# Walking a nanobody across the surface of an alpha/beta hydrolase

The target is an alpha/beta fold hydrolase from Bacillota, and the sequence used may be a single domain of it. The binder is a nanobody (VHH) of 117 residues. Both chains are numbered sequentially from their first residue.

Target sequence: MIEEMIELDHIGINVRYSLNDKSVVLFLHFSGGNLNMWEGILPQFQNKYGIIVPDFRGHGKSDKPLTGYHIDDMANDIYLLLEKLNVKRCHIVGSSMGAEIGLSLAASHPRARPIPHM

Starting binder sequence: QVQLQESGGGLVQPGGSLRLSCAASGSTISINFVGWYRQAPGKQREPVAISFPGGQTNYAEPVKGRFTISRDNAQNKVYLQMNSLKPEDTAVYYCWLFEFNRGRDSWGQGTQVTVSS

Predicted starting complex, target first:
Amino acid sequence: MIEEMIELDHIGINVRYSLNDKSVVLFLHFSGGNLNMWEGILPQFQNKYGIIVPDFRGHGKSDKPLTGYHIDDMANDIYLLLEKLNVKRCHIVGSSMGAEIGLSLAASHPRARPIPHM
Amino acid sequence: QVQLQESGGGLVQPGGSLRLSCAASGSTISINFVGWYRQAPGKQREPVAISFPGGQTNYAEPVKGRFTISRDNAQNKVYLQMNSLKPEDTAVYYCWLFEFNRGRDSWGQGTQVTVSS
């Protein structure tokens, strides 16, 4: 897996990812978290899916601007990240805030689809 | 219902210092964004300083090096140390808490800071 800062429209987002020709799964952390919270489960997905695991703005190694912390701002960051990575469709895994951001993204960008939290 | 109560504002001469305090209740600050905004007469409310959940901070350019935000997670309080105050720092200062898990801002009632001879 690669981990790097990807520059989006005036914001840098730290992302860990591994892409292939298979379906992509996007993992969205909750408040106070970072992309490392998924480390324990990623091996189960690595050989079956492409994987994208970002730090949201204001978290982890991502930029921490003074503004832009509504759910729609976060969803837009993720949308732009998917465009930069040339990912047209994905499944979304998130809990709490990550699930709400995933729903906002799916409502605004119909090719991204949340996986229901179990 | 989050409640934020500011204190520590007042009148101070240029070059002076003030320390603002904000007591939060109804939500824990440890996992949330906390910070200070200000609004000068005739201006929009603007961010001054933010303390992020991971312990990093960011500051508006006009206050960098002069203001320091800090938090006490155990007492659920946020502080703003303001040094080398200038007349342009005159504003109502608001404590801000953002519950990222809920996408919800909360604001205090504001405390006036006036920097004047």

The structures and the outcomes below are all computed, not measured, and any of them may be mistaken.

The site on the target is built mostly from loops: Ser31 and Gly32, then Gly58 to Gly60, then Lys64 to His70, and Ser96. Helix residues Ile71, Met74, Met97 and Glu100 complete it. The surface is mixed, with greasy patches, a positively charged lysine, and polar groups including exposed backbone.

In the starting model, binder Phe33 (CDR1) lay against target Gly58, His59 and Tyr69. From CDR2, Phe52 covered Gly58, Lys64 and Tyr69, while Ile50 and Asn58 met Leu66. Pro53 sat on Gly32, and Gln56 on Lys64. From CDR3, Phe98 rested on Tyr69, and Phe100 reached a pocket lined by Ser31, Phe56, His59, Met74 and Met97. Framework residue Pro47 touched Leu66.

Each trial edited the best design so far, called the parent sequence. An edit that came out ahead was carried forward; otherwise the parent stayed as it was.

Trial 1. The edit was F52D, in CDR2. The parent's Phe52 spread over target Gly58, Lys64 and Tyr69. The variant came out far behind in the prediction, and the parent sequence stayed. The model could not settle on a placement for the variant, so no new contacts can be read. Asp might have been expected to suit the positive Lys64, but it is much smaller than Phe and not aromatic, and the lost nonpolar surface probably mattered more.

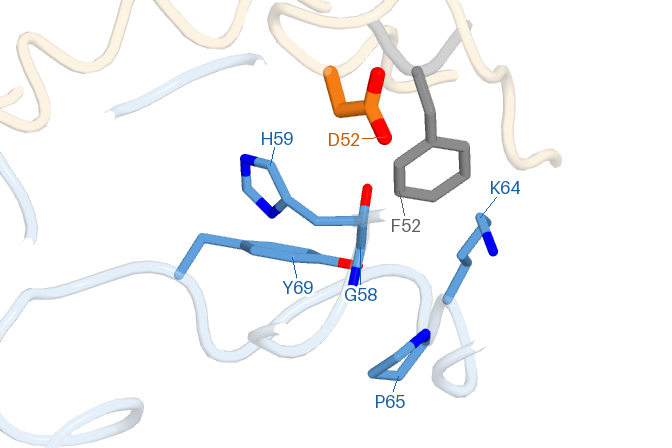
Close-up of F52D near target Gly58, His59, Lys64, Pro65 and Tyr69, with the old side chain gray, the new one orange and the target blue. In every panel, a dashed line is a polar contact in that particular model; the discussion ignores those that don't recur across predictions.

Trial 2. Two CDR2 edits were made together, F52S/Y59F. Phe52 made the contacts just described, while Tyr59 only grazed target Leu66. The pair was predicted to bind far more weakly, and the parent sequence was kept. Again the modelled position was too uncertain to interpret. Ser is small and polar, so loss of the aromatic surface at 52 is a plausible cause, but the trial does not separate the two edits.

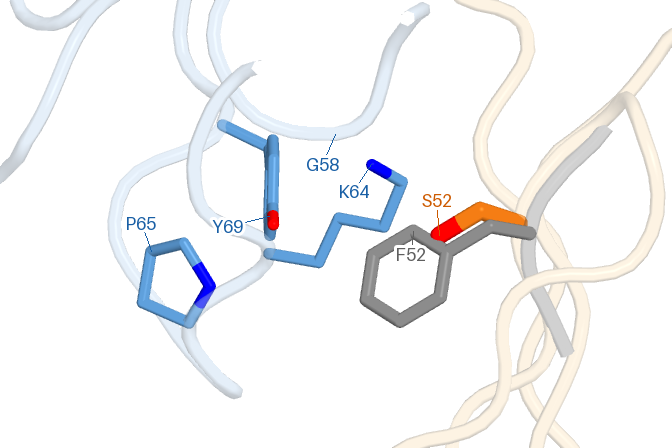
Close-up of F52S, laid onto the earlier design's pose, near target Gly58, Lys64, Pro65 and Tyr69.

Trial 3. The edits were E99D/F100I, neighbors in CDR3. Glu99 had no lasting contact with the target, whereas Phe100 filled the pocket formed by target Ser31, Phe56, His59, Met74 and Met97. This variant fell far behind in the prediction and was not carried forward. No reliable arrangement emerged for either new residue. Ile is greasy but smaller than Phe and lacks its flat ring, which may have left the pocket poorly filled; the contribution of E99D remains unknown.

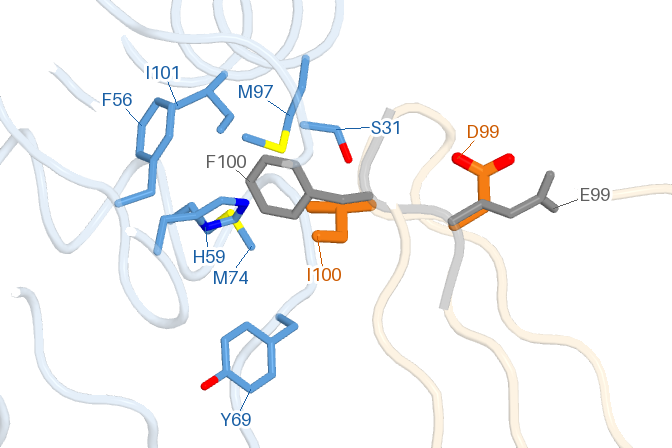
Close-up of E99D/F100I with target Ser31, Phe56, His59, Tyr69, Met74, Met97 and Ile101.

Trial 4. Here the edit was I50W, in CDR2, where Ile50 rested on target Leu66. The prediction put the variant far behind, so the parent sequence was unchanged. The modelled complex was not trustworthy enough to show what Trp50 touched. Trp is nonpolar enough for a leucine neighbor but much larger than Ile, so crowding is the likeliest explanation.

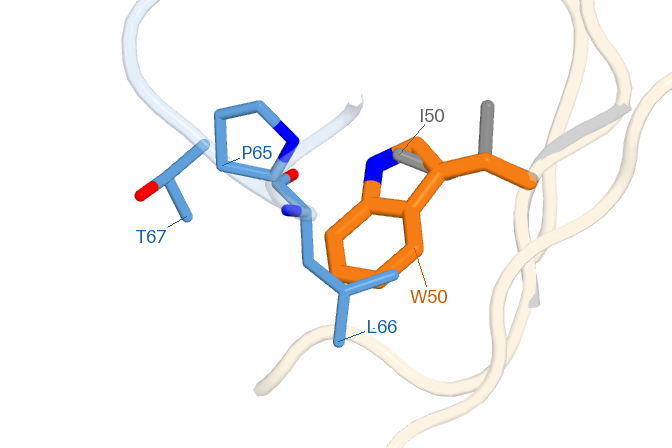
Close-up of I50W, laid onto the earlier design's pose, near target Pro65, Leu66 and Thr67.

Trial 5. The edits were F33G/I50Y, one in CDR1 and one in CDR2. Phe33 covered target Gly58, His59 and Tyr69, and Ile50 covered Leu66. Together they were predicted to bind far more weakly, and the parent sequence remained in place. The interface could not be placed with confidence. Gly33 has no side chain to replace the lost ring, and Tyr50 is bulkier than Ile; either change, or both, could be responsible.

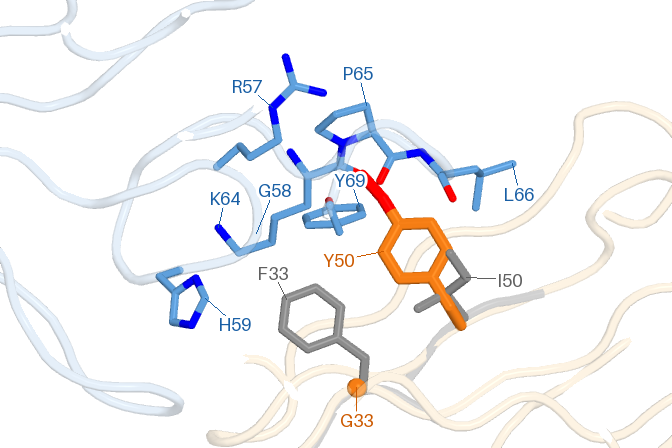
Close-up of F33G/I50Y near target Arg57, Gly58, His59, Lys64, Pro65, Leu66 and Tyr69.

Trial 6. The edit was F98H, in CDR3. Phe98 lay against target Tyr69. This variant came out ahead in the prediction and became the parent sequence. His98 stayed against Tyr69, and its side chain also formed a hydrogen bond to the backbone of that residue. His keeps a flat aromatic ring while adding polarity, which probably allowed it to hold the old contact and gain a new one.

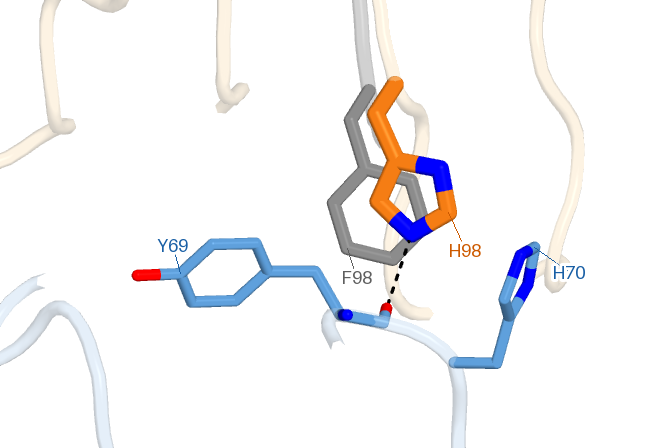
Close-up of F98H with target Tyr69 and His70.

Trial 7. The edits were N58L in CDR2 and D105Y in CDR3. The side chain of Asn58 hydrogen-bonded to the backbone of target Lys64 and also touched Leu66; Asp105 came only lightly against His70. The pair ended far behind in the prediction, and the parent sequence stayed. Its pose was too doubtful to yield contacts. Leu cannot make the hydrogen bond that Asn made, which may have been costly, although the larger Tyr105 could equally have contributed.

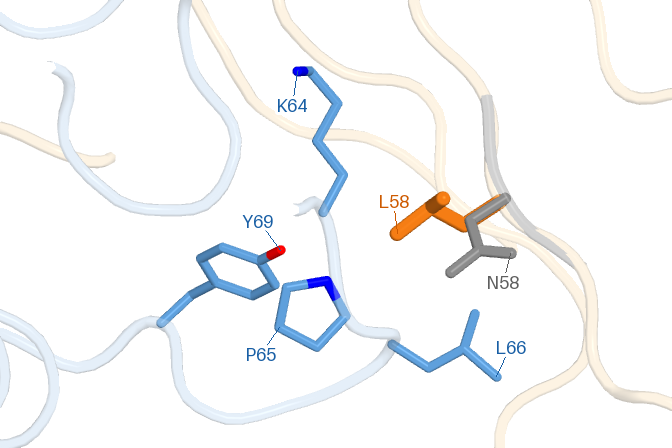
Close-up of N58L, laid onto the earlier design's pose, with target Lys64, Pro65, Leu66 and Tyr69.

Trial 8. The edit was Q56D, in CDR2. In this parent, Gln56 rested on target Lys64, hydrogen-bonded to it, and made another hydrogen bond to the backbone of Gly60. The variant was predicted to bind more tightly, and Asp56 was carried forward. Asp56 remained against Lys64 and formed a salt bridge with it, while the bond to Gly60 was gone. Opposite charges probably more than repaid that loss.

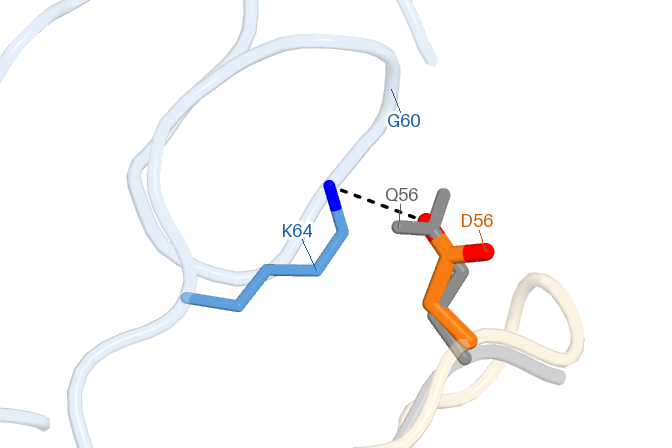
Close-up of Q56D with target Gly60 and Lys64.

Trial 9. The edits were F52W in CDR2 and G103N in CDR3. Phe52 covered target Gly58, Lys64 and Tyr69, and Gly103 only skimmed His70. The double variant came out far behind in the prediction and was dropped. Trp52 kept Gly58 and Tyr69 but lost Lys64. Asn103 settled on His70, which also gained contacts from His98 and a hydrogen bond from Asp105, and Phe100 reached Ile71. Against this, Phe33 lost Gly58 and His59, and the backbone of Ile31 lost its hydrogen bond to Ser31. The larger Trp may have shifted the binder, though the pair leaves this unproven.

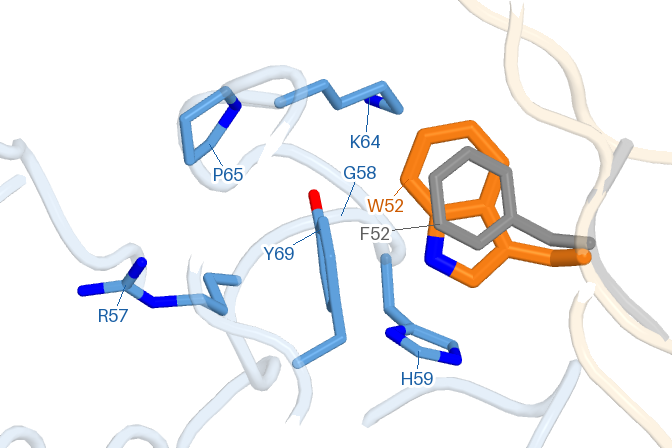
Close-up of F52W, with the old binder laid onto the new pose, near target Arg57, Gly58, His59, Lys64, Pro65 and Tyr69.

Trial 10. Two CDR3 edits were combined, F100Y/G103D. Phe100 occupied the pocket of target Ser31, Phe56, His59, Met74 and Met97, and Gly103 brushed His70. The pair moved ahead in the prediction and became the parent sequence. Tyr100 kept Ser31 and Met97 and hydrogen-bonded to Ser96. Asp103 lay against His70 and Ile71, with hydrogen bonds to His70 and to the backbone of Ile71. Pro47 reached Thr67, Ile50 reached Tyr69 and His98 reached His70, while Phe33 lost Gly58 and Pro53 lost Gly32. The added polar groups likely found partners, but the gain belongs to the pair.

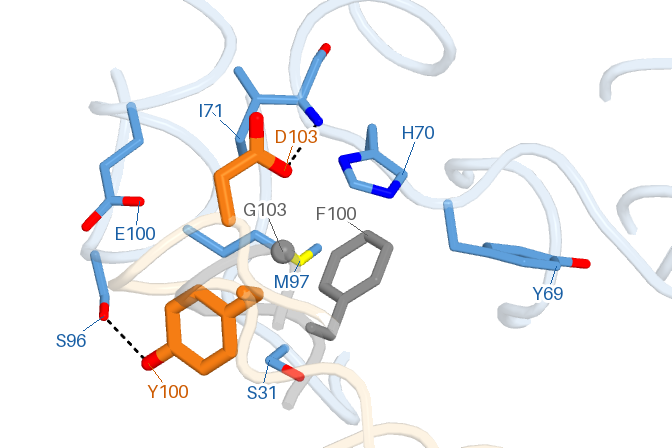
Close-up of F100Y/G103D with target Ser31, Tyr69, His70, Ile71, Ser96, Met97 and Glu100.

Trial 11. The edit was F33H, in CDR1. Phe33 now lay against target His59 and Tyr69. The variant was predicted to bind far more weakly, and the parent sequence stayed. His33 kept Tyr69 but lost His59. Elsewhere, Pro47 lost Thr67, Ile50 lost Tyr69 and Tyr100 lost its hydrogen bond to Ser96, although Tyr100 gained His59 and Met74, and Pro53 gained Gly32. His is smaller and more polar than Phe, so it probably filled this spot less well.

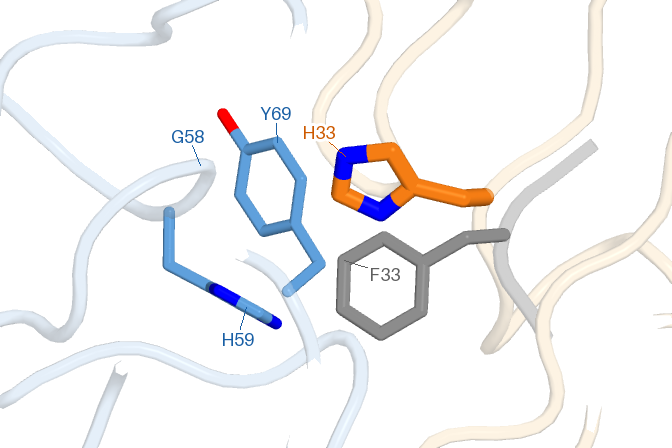
Close-up of F33H near target Gly58, His59 and Tyr69.

Trial 12. The edit was R102L, in CDR3, at a residue with no lasting target contact. The result was about level with the parent sequence, which was retained. Leu102 had no lasting contact either. With nothing at the interface lost or gained, so small an effect is unsurprising.

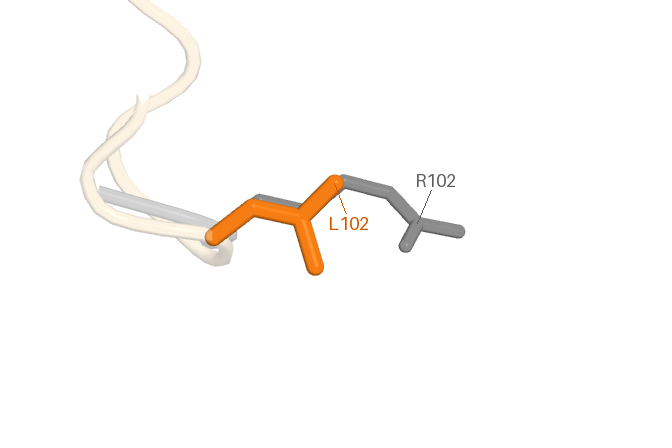
Close-up of R102L, where no target residue is close enough to be drawn.

Trial 13. The edits were F52R in CDR2 and D105I in CDR3. Phe52 covered target Gly58, Lys64 and Tyr69, and Asp105 hydrogen-bonded to His70. The pair was far behind in the prediction, leaving the parent sequence as it was. The model gave no dependable view of the new contacts. Arg52 would bring positive charge toward Lys64, and Ile105 cannot form the old hydrogen bond; both are plausible costs that this trial cannot divide.

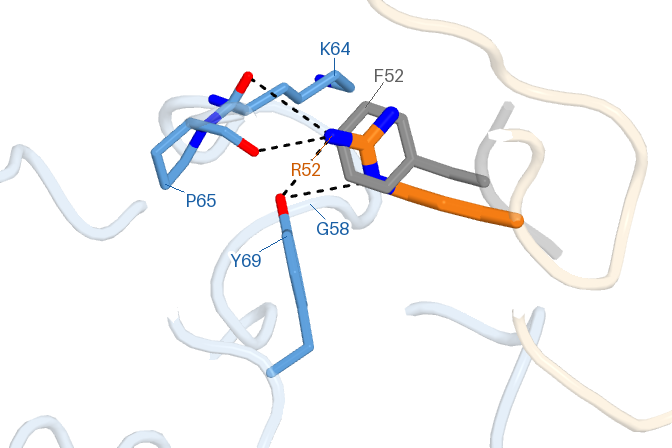
Close-up of F52R near target Gly58, Lys64, Pro65 and Tyr69.

Trial 14. The edits were P53A in CDR2 and D103Q in CDR3. Pro53 made only light contact with target Ser31, Gly32 and His59. Asp103 touched His70 and Ile71 and hydrogen-bonded to His70 and to the backbone of Ile71. The variant was predicted to bind far more weakly, and the parent sequence was kept. Gln103 held on to Ile71, including the backbone bond, but lost His70; Ala53 only grazed Gly32. Contacts from Pro47 to Thr67, Ile50 to Tyr69 and His98 to His70 also vanished, while Phe33 gained Gly58 and Tyr100 gained His59 and Met74. Neither edit can be singled out here.

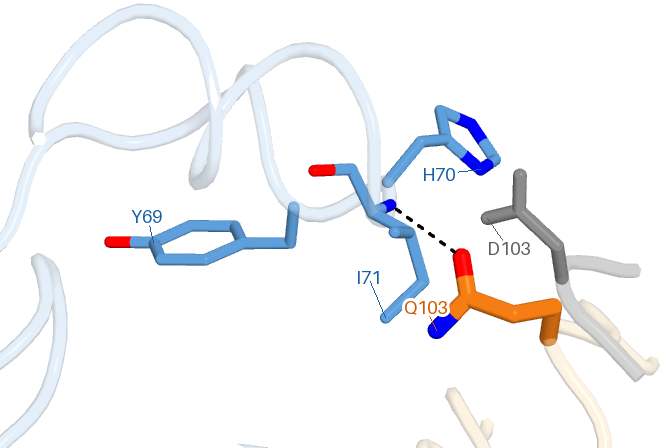
Close-up of D103Q with target Tyr69, His70 and Ile71.

Trial 15. The edits were I31G in CDR1 and N101S in CDR3. The backbone of Ile31 hydrogen-bonded to target Ser31, and Asn101 lightly met Glu100. The pair came out ahead in the prediction and became the parent sequence. Gly31 kept the backbone bond, which needs no side chain, and Ser101 still met Glu100 only lightly. The one clear gain was Pro53 settling on His59. These contacts do not fully explain the result or show which edit mattered.

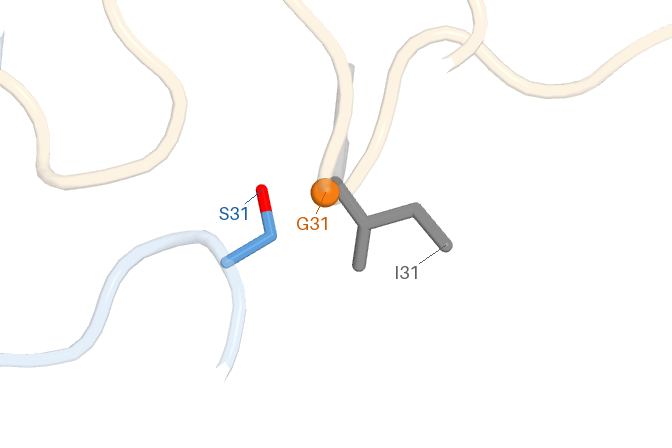
Close-up of I31G with target Ser31.

Trial 16. The edit was P53G, in CDR2, where Pro53 now rested on target His59. The variant was far behind in the prediction, and the parent sequence stayed. Gly53 had no lasting contact. The backbone bond from Gly31 to Ser31 was lost, as were the contacts from Pro47 to Thr67 and from Ile50 to Tyr69; Phe33 gained Gly58 and Tyr100 gained His59. Gly lacks a side chain and is more flexible than Pro, which may have loosened this part of the loop.

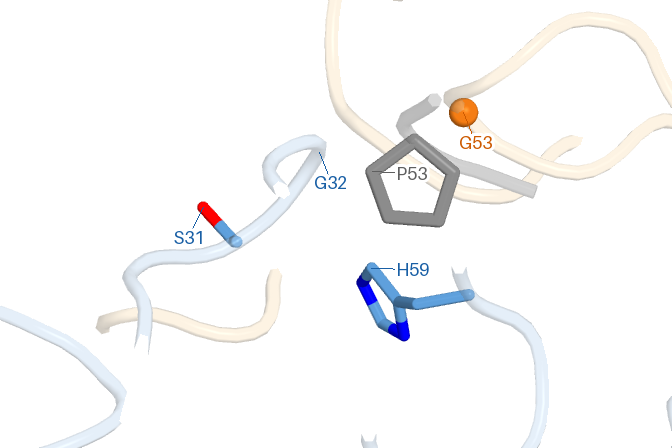
Close-up of P53G near target Ser31, Gly32 and His59.

Trial 17. The edit was F33V, in CDR1. Phe33 lay against target His59 and Tyr69. The variant was predicted to bind far more weakly and was not carried forward. Val33 reached only Tyr69. The Gly31 backbone bond to Ser31 was lost, along with the contacts from Pro47 to Thr67 and Ile50 to Tyr69, despite gains by Pro53 on Gly32 and by Tyr100 on His59 and Tyr69. Val is nonpolar but much smaller than Phe, so greasiness without size was probably not enough.

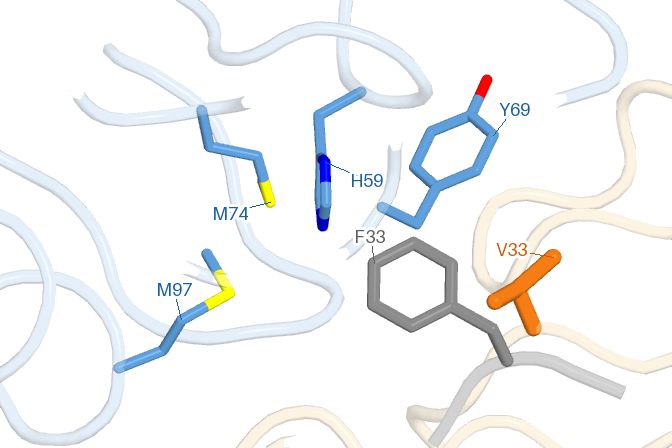
Close-up of F33V near target His59, Tyr69, Met74 and Met97.

Trial 18. The edit was P53A, in CDR2, tested alone this time. Pro53 rested on target His59. The variant came out far behind in the prediction, and the parent sequence was unchanged. Ala53 made only glancing contact with Ser31 and Gly32. Pro47 lost Thr67, Ile50 lost Tyr69, and Tyr100 lost its hydrogen bond to Ser96. Ala is smaller than Pro and has no ring, which probably explains the lost contact with His59.

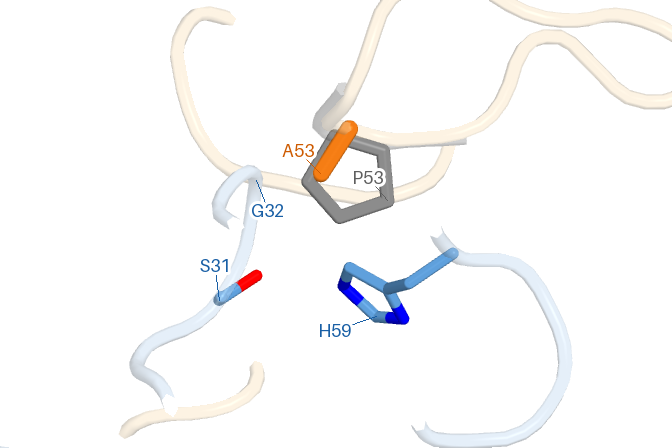
Close-up of P53A near target Ser31, Gly32 and His59.

The best design overall was therefore the one from trial 15. It carries I31G, Q56D, F98H, F100Y, N101S and G103D, and is predicted to bind far more tightly than the starting sequence, through an interface modelled with confidence.

Final binder sequence: QVQLQESGGGLVQPGGSLRLSCAASGSTISGNFVGWYRQAPGKQREPVAISFPGGDTNYAEPVKGRFTISRDNAQNKVYLQMNSLKPEDTAVYYCWLHEYSRDRDSWGQGTQVTVSS

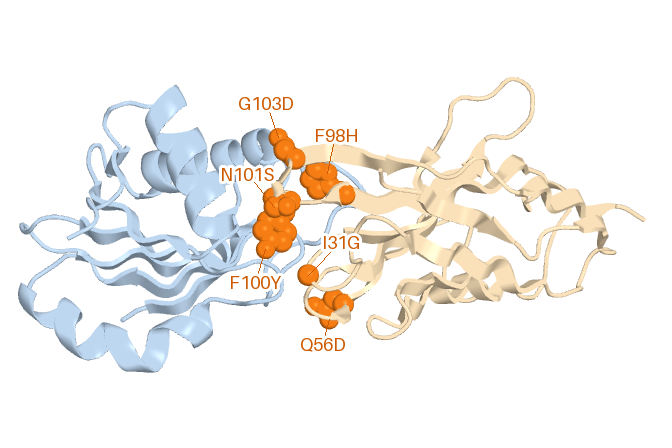
The whole final complex, with the target pale blue, the binder pale orange, and the side chains that differ from the start shown as orange spheres.

What this target wants from a binder

The predictions favor a snug nonpolar core ringed by well-matched polar contacts. At binder position 33, they favor Phe against target His59 and Tyr69: His and Val each fell far behind alone, as did Gly in a pair. Position 52 also favors Phe, over Gly58, Lys64 and Tyr69. Asp failed there alone, and Ser, Arg and Trp failed in pairs, so neither charge nor extra bulk looks like a good substitute. Pro53 is worth keeping, since both Gly and Ala were far behind on their own. Ile50 suits the space beside Leu66; Trp was too much there, and Tyr fared no better in a pair.

Around that core, polarity is favored where it has a partner. Asp56 pairs with the positive Lys64, and His98 combines ring contact with a hydrogen bond to the backbone of Tyr69. Tyr100 and Asp103 reach Ser96, His70 and Ile71, but they were accepted together, so their separate worth is unknown. Asn58 and Asp105 make hydrogen bonds that seem worth preserving, though their replacements were tested only in combinations.

Position 31 tolerates Gly, at least alongside Ser101, because its contact comes from the backbone. Position 102 faces no target residue, and changing it to Leu made little difference. The main things to avoid are shrinking Phe33 or Pro53, replacing Phe52, and crowding Ile50.